The binder covered an exposed face of the β-sheet of small ribosomal subunit protein bS6, from Actinomycetota, together with neighbouring loops. This surface mixed aromatic and aliphatic side chains with charged ones.

Target sequence: MRNYELVVIFDPTLEEEALEKELSKITSLIEKEKCIVSNVDKWGIRRLAYPIKKQESGYYVVIYFEGNKDIISELDRINKINDKILRHLIVKSDES

Starting binder, a nanobody: EVQLVESGGGLVQAGGSLRLSCVASGITSRIIILAWYRQPPGNERDWVATIFRRYPHYADSVKGRFTVSRDNAKNTLYLQMNSLEPEDTATYYCWDLYNEIWGQGTLVTVSS

This is the structural model for those sequences.
């Protein structure tokens, strides 16, 4: 198991309840696969580095977790098809 | 309480190279996503490149010519600019996404 960071940028128009529901789906998947969520860091609304669909902002969350290549592949697949997620990126924490 | 200071700008001829630096000071533990923007004379500030930890992303207009990198020990973000063109003339700004802080900018002039 290795340390990872998942950056998820949500649609900034989501209400808090919808945002928490989507976030819970991600963290529950990690835990269901016997991986460990170490921290969930909600940054909130921030400027996008570049526009996505006319959006100039997004809701940033950074999820710190321990996992393996299998959960990384599943997270990548699930997040790509979620229309409430503008962008995501998974990186190894050890490559500072 | 975070501050960003850019340096390395100057006058360079087309086809030349220049390296910009952005030094972060203050509480830097939350500086995870950093970006370069540029503002051409008389125009809006445009995105150039972003780095998440050590993973870079580039605007199409600079891809292959510019390289962003960071040295965490020095709290410094770099922008290596190669094959410069007159249209790259701009004031270049460093941006820290988490704190929403801009630097004061460094001017790059590319002469034909």
């Amino acid at each position: 198991m290795r340390n990872y960071e998942l950056v998820v940028i949500f649609d900034p128009t989501l209400e808090e309840e919808a945002l928490e529901k989507e976030l819970s789906k991600i963290t529950s998947l990690i835990e269901k696969e016997k991986c460990i969520v170490s921290n969930v860091d909600k940054w909130g609304i921030r400027r996008l580095a570049y526009p996505i669909k006319k959006q100039e902002s997004g809701y940033y969350v950074v999820i710190y977790f321990e996992g393996n290549k299998d959960i990384i592949s599943e997270l990548d697949r699930i997040n790509k098809i979620n229309d409430k997620i503008l962008r995501h990126l998974i990186v190894k924490s050890d490559e500072s | 309480e975070v501050q960003l200071v850019e340096s390395g700008g100057g006058l360079v001829q087309a086809g030349g190279s220049l390296r910009l630096s952005c030094v972060a000071s203050g509480i830097t533990s939350r500086i995870i996503i950093l970006a370069w923007y540029r503002q051409p004379p008389g125009n809006e500030r445009d995105w150039v490149a972003t780095i998440f930890r050590r993973y870079p992303h580039y605007a199409d207009s600079v891809k292959g010519r510019f390289t962003v990198s960071r040295d965490n020990a020095k709290n410094t973000l770099y922008l290596q600019m190669n094959s410069l063109e007159p249209e790259d003339t701009a004031t270049y700004y460093c941006w820290d996404l988490y704190n929403e802080i801009w630097g004061q900018g460094t001017l790059v002039t590319v002469s034909s």

All structures and binding outcomes described here came from computation, not measurement. Residues are numbered sequentially along each chain, not by an antibody scheme. Each round modified the baseline, the best design up to that point.

## Round 1: L97→R and Y98→F

In the binder's CDR3, L97 packed against target W43, R46 and Y60, while Y98 lay against W43. Both made backbone hydrogen bonds to R46. The predicted outcome of L97→R and Y98→F was a greatly destabilized complex, with no reliable binding pose. Arginine may have been repelled by target R46, but the effects of the two replacements could not be separated.

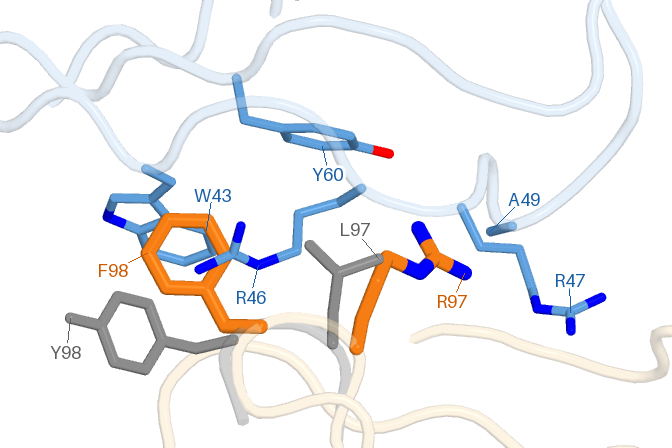
L97→R and Y98→F laid onto the baseline pose near target W43, R46 and Y60, with old side chains gray, new ones orange and target residues blue. These views use one predicted model apiece and draw its polar contacts as dashes; the text follows the consensus of the predictions, so the two can differ.

## Round 2: F52→H and Y98→W

Binder F52, in CDR2, rested on the hydrophobic patch of target V7, L89 and V91, and Y98 on W43. As a result of F52→H and Y98→W, predicted affinity fell sharply. The variant could not be placed with confidence. Either a more polar ring on the patch or a bulkier one beside W43 could have been responsible.

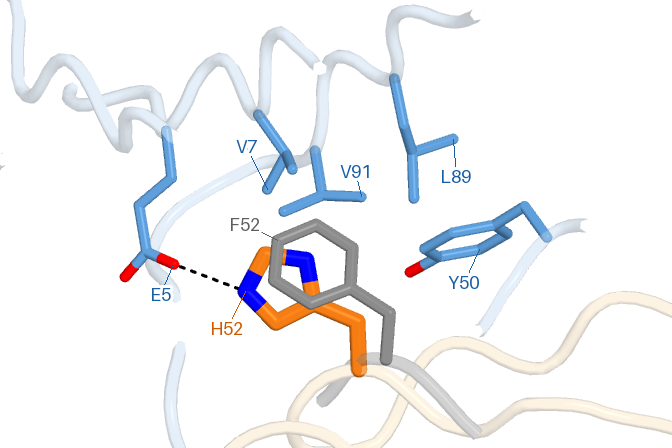
F52→H near target E5, V7, L89 and V91.

## Round 3: Y98→R

Y98→R exchanged the ring against target W43 for a long, positively charged side chain. In this variant, predicted recognition of the target was poorer. R98 kept the packing on W43 and the backbone bond to R46, and added a salt bridge to target D41, so its contacts did not explain the decline.

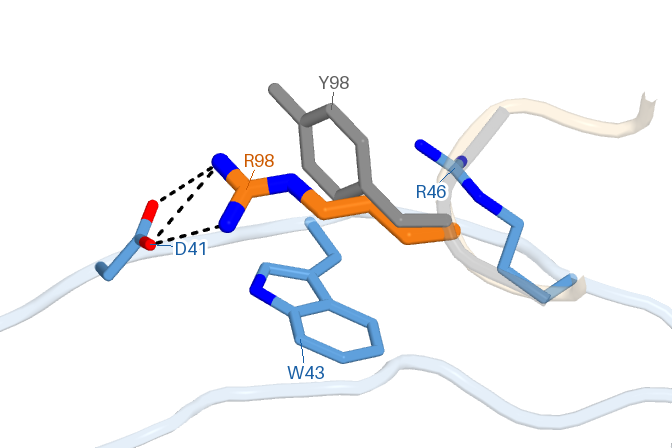
Y98→R beside target D41, W43 and R46.

## Round 4: Y98→T

The binder was changed by Y98→T, again removing the ring that met target W43. What followed for modelled binding was severe impairment, and no dependable pose emerged. Short, β-branched threonine may have been unable to cover the tryptophan.

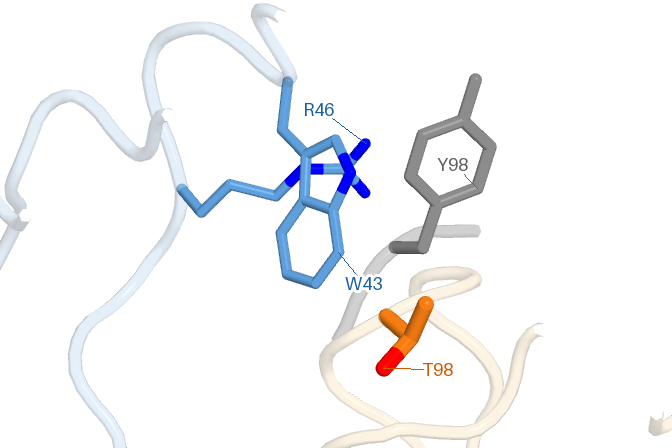
Y98→T near target W43 and R46.

## Round 5: I32→L and F52→V

I32→L altered a CDR1 residue that touched target W43, and F52→V shrank the side chain on V7, L89 and V91. Together they were predicted to destabilize the complex greatly, leaving its arrangement uncertain. Lost hydrophobic coverage was a possible cause, though neither replacement was tested alone on this baseline.

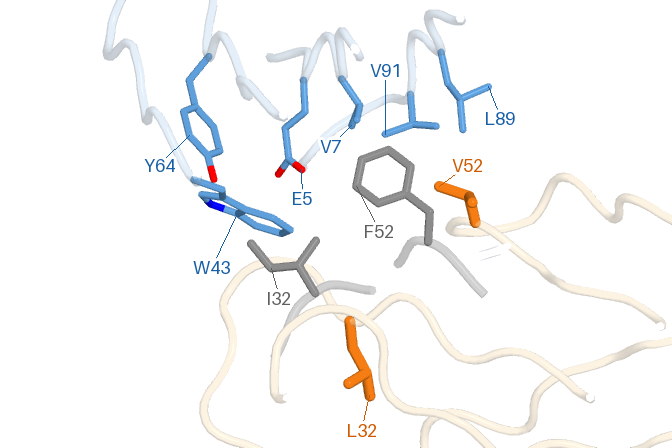
I32→L and F52→V near target V7, W43, L89 and V91.

## Round 6: F52→H

F52→H alone replaced the phenyl ring on target V7, L89 and V91. Computed affinity held about level, and the baseline stayed. H52 packed on V7 and V91 and formed a hydrogen bond to target E5, which perhaps offset the loss of L89. This tolerance implicated Y98→W, alone or in combination, in the result of round 2.

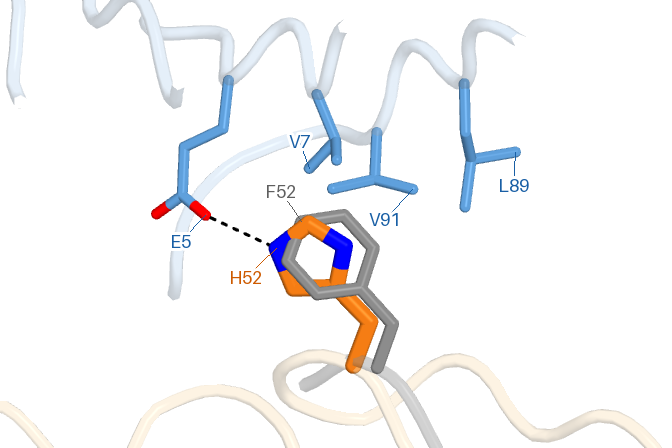
F52→H among target E5, V7, L89 and V91.

## Round 7: F52→V and H57→E

F52→V was paired with H57→E, also in CDR2. F52 covered target V7, L89 and V91, whereas H57 only grazed L89. In this variant, predicted recognition was far better, and it became the baseline.

V52 retained L89 and V91, and binder R53 gained packing on V91. E57 packed against target Y50, hydrogen-bonded to it and formed a salt bridge with R87. A carboxylate suits such a pairing of hydroxyl and positive charge, and it plausibly anchored the loop. Valine had also appeared in the poor variant of round 5, which pointed toward E57, but no variant isolated its contribution.

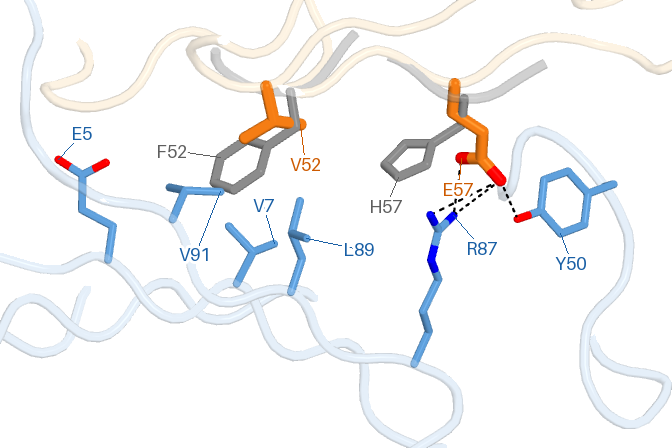
F52→V and H57→E near target Y50, R87, L89 and V91.

## Round 8: V52→R

The binder was changed by V52→R, where valine had contacted target L89 and V91. Predicted binding was heavily impaired, and no convincing pose was found. The patch had accommodated neutral side chains of different sizes, but burying a long, charged one there was probably too costly.

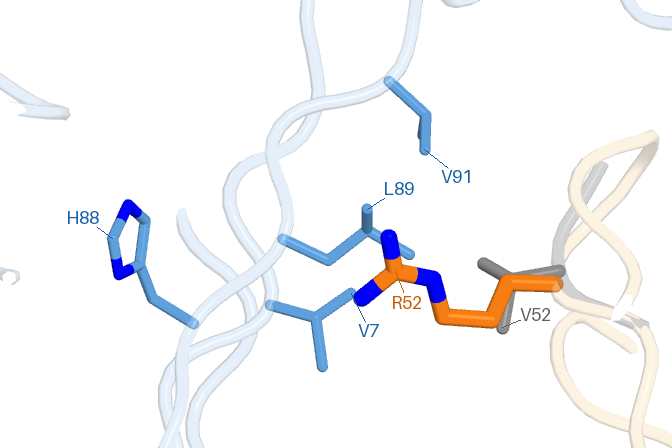
V52→R laid onto the baseline pose near target V7, L89 and V91.

## Round 9: I31→P

Binder I31, in CDR1, packed against target E5, W43 and V62. The computed outcome of I31→P was a more stable complex, and the replacement was carried forward.

P31 itself made no persistent contact with the target. Elsewhere, binder R53 gained packing and a salt bridge with target D94, and framework N72 hydrogen-bonded to the same aspartate. Proline restricts the backbone, so it may have reshaped CDR1 and let the binder settle closer to D94.

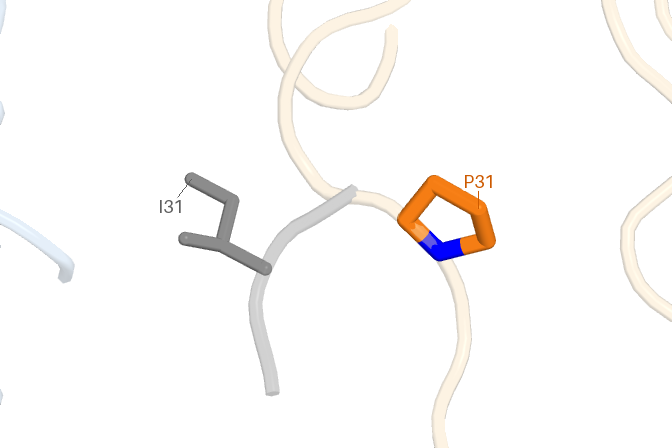
I31→P with the old binder laid onto the new pose, where no target residue was near enough to be drawn.

## Round 10: I33→V

Binder I33, in CDR1, spanned target W43 and Y60. As a result of I33→V, expected affinity decreased. V33 still met W43 but no longer reached Y60, and binder V52 lost V91, although framework Y37 gained target A49. Isoleucine's extra carbon apparently helped fill the space beside the aromatic rings.

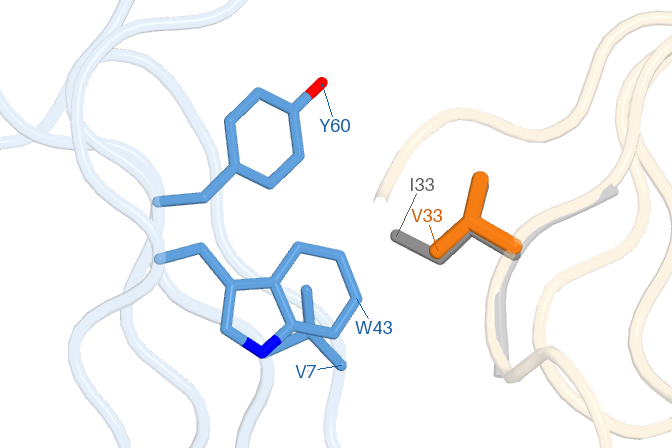
I33→V beside target V7, W43 and Y60.

## Round 11: Y55→H and Y98→K

Binder Y55, in CDR2, now rested on target V91, while Y98 still packed on W43 and bonded through its backbone to R46. With Y55→H and Y98→K, modelled recognition was better, and both entered the baseline.

H55 packed on target L89, and binder I32 gained Y64. K98 preserved the tyrosine's contacts and added a salt bridge to D41. Lysine can lay its aliphatic stem on a ring while presenting its charge to an acid. However, arginine had made the same contacts in round 3 and fared worse, so the salt bridge was not a sufficient explanation, and the credit belonged to the pair.

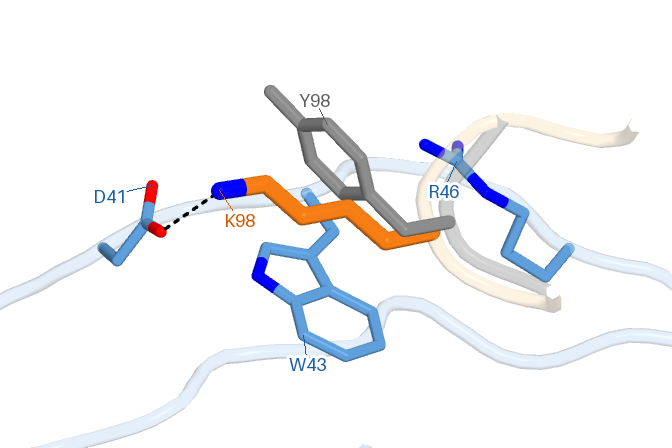
Y98→K beside target D41, W43 and R46.

## Round 12: E57→L and K98→F

The binder was changed by E57→L and K98→F. E57 had engaged target Y50 and R87, and K98 had engaged D41, W43 and R46. What followed was a large predicted impairment, without a trustworthy pose. Neither nonpolar side chain could form a salt bridge, a likely cause, though the share of each was unknown.

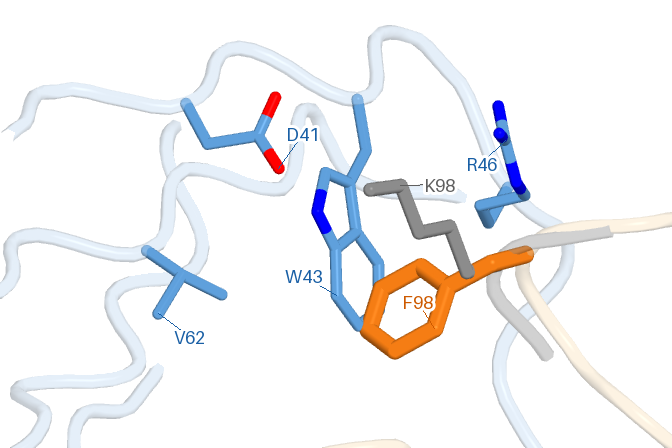
K98→F laid onto the baseline pose near target D41, W43 and R46.

## Round 13: R30→P and I32→G

In CDR1, R30 by now only brushed target D94, while I32 packed on W43, V62 and Y64. The outcome of R30→P and I32→G was a predicted destabilization. Neither new residue held a lasting contact, and binder R53 lost its packing on D94. Removing the hydrophobic side chain at 32 seemed the likelier cause, although an altered loop shape could also have contributed.

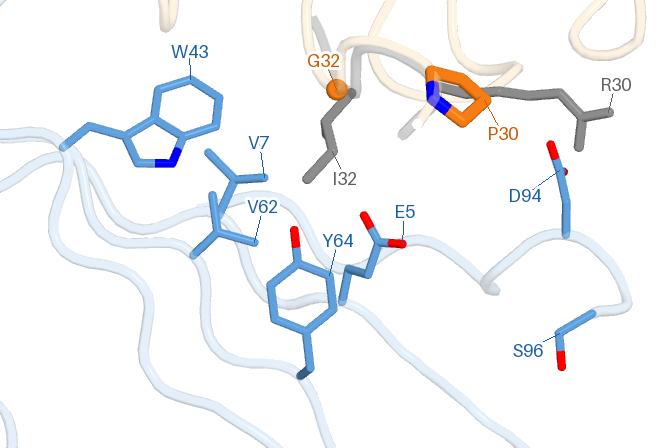
R30→P and I32→G near target W43, V62, Y64 and D94.

## Round 14: I32→M

I32→M put a more flexible side chain where isoleucine met target W43, V62 and Y64. Predicted affinity was essentially unchanged, and the baseline was kept. M32 retained W43 and V62 and reached E5 and V7 instead of Y64. Binder I33 lost its packing on Y60, as did R53 on D94, so gains and losses may have cancelled.

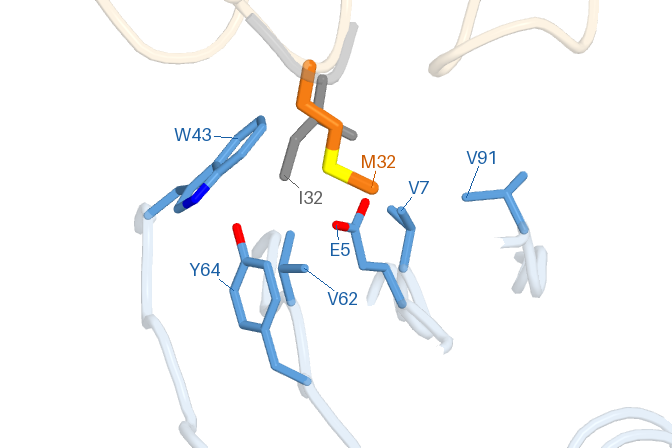
I32→M among target E5, V7, W43, V62 and Y64.

## Round 15: R30→H and I32→L

R30→H replaced the binder's marginal contact with target D94, and I32→L the residue on W43, V62 and Y64. Computed recognition remained intact, with no change of baseline. H30 had no steady partner, L32 kept W43 and V62, and binder I33 lost Y60. Arginine at 30 thus appeared dispensable at this stage.

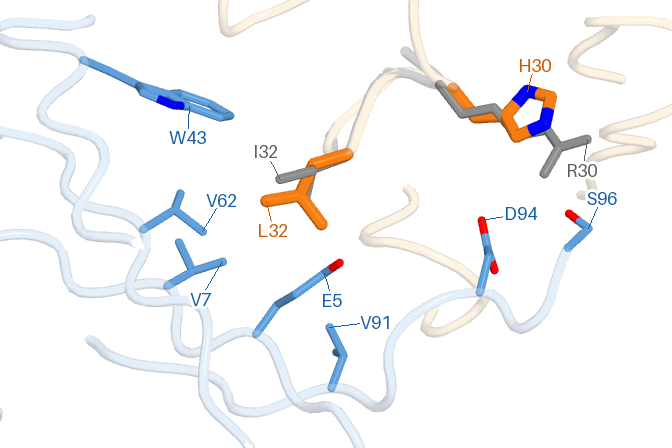
R30→H and I32→L near target W43, V62 and D94.

## Round 16: I32→L

The binder was changed by I32→L alone, at the contact with target W43, V62 and Y64. There was no appreciable net effect on predicted binding, and isoleucine stayed. L32 again covered W43 and V62 but not Y64, while binder I33 lost Y60. Leucine's neutrality here cast suspicion on F52→V in round 5, although the baselines differed.

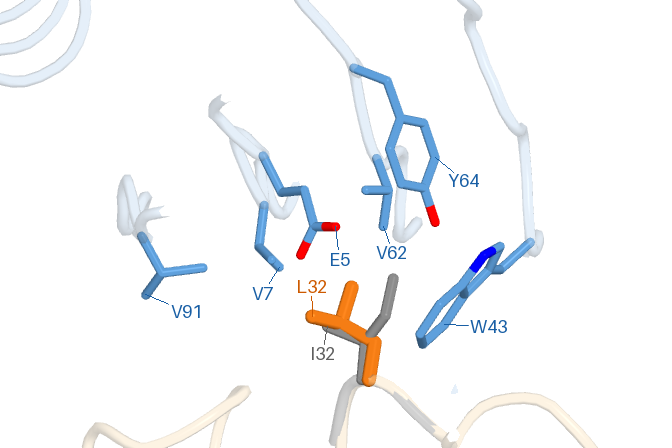
I32→L near target W43, V62 and Y64.

## The resulting design

The best design was that of round 11, carrying I31→P, F52→V, Y55→H, H57→E and Y98→K. Its interface was modelled with confidence, and it was predicted to bind far better than the starting nanobody.

Final sequence: EVQLVESGGGLVQAGGSLRLSCVASGITSRPIILAWYRQPPGNERDWVATIVRRHPEYADSVKGRFTVSRDNAKNTLYLQMNSLEPEDTATYYCWDLKNEIWGQGTLVTVSS

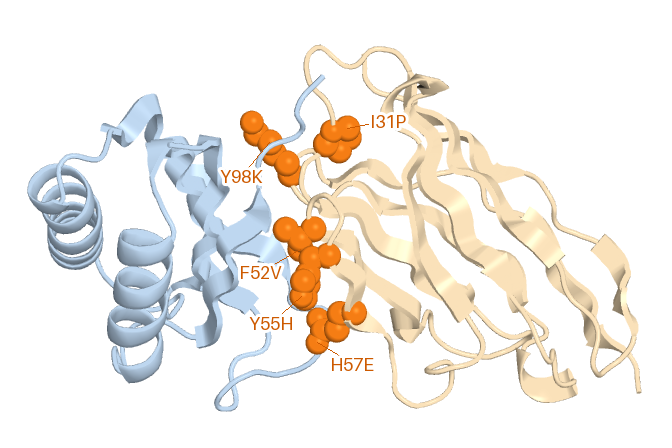
The final complex, with the target pale blue, the binder pale orange and side chains differing from the start as orange spheres.

The predictions favored hydrophobic cover around target W43, supplied by binder positions 32, 33 and 97. Isoleucine, leucine or methionine served at 32, whereas isoleucine was preferred to valine at 33. L97 and K98 held target R46 through backbone hydrogen bonds, E100 paired with its charge, and framework W47 covered A49 and Y50. Target L89 and V91 suited an uncharged residue at binder position 52, with valine succeeding in the company of E57.

Around this core, the favored design matched the target's charges: E57 with R87, R53 with E5 and D94, and K98 with D41, the lysine having arrived together with H55. Proline was preferred at binder position 31 despite making no steady contact.

The predictions argued against arginine at binder position 52, valine at 33, and threonine, arginine or probably tryptophan at 98. They also disfavored the pairs R97 with F98, L57 with F98, P30 with G32 and, in the starting design, L32 with V52.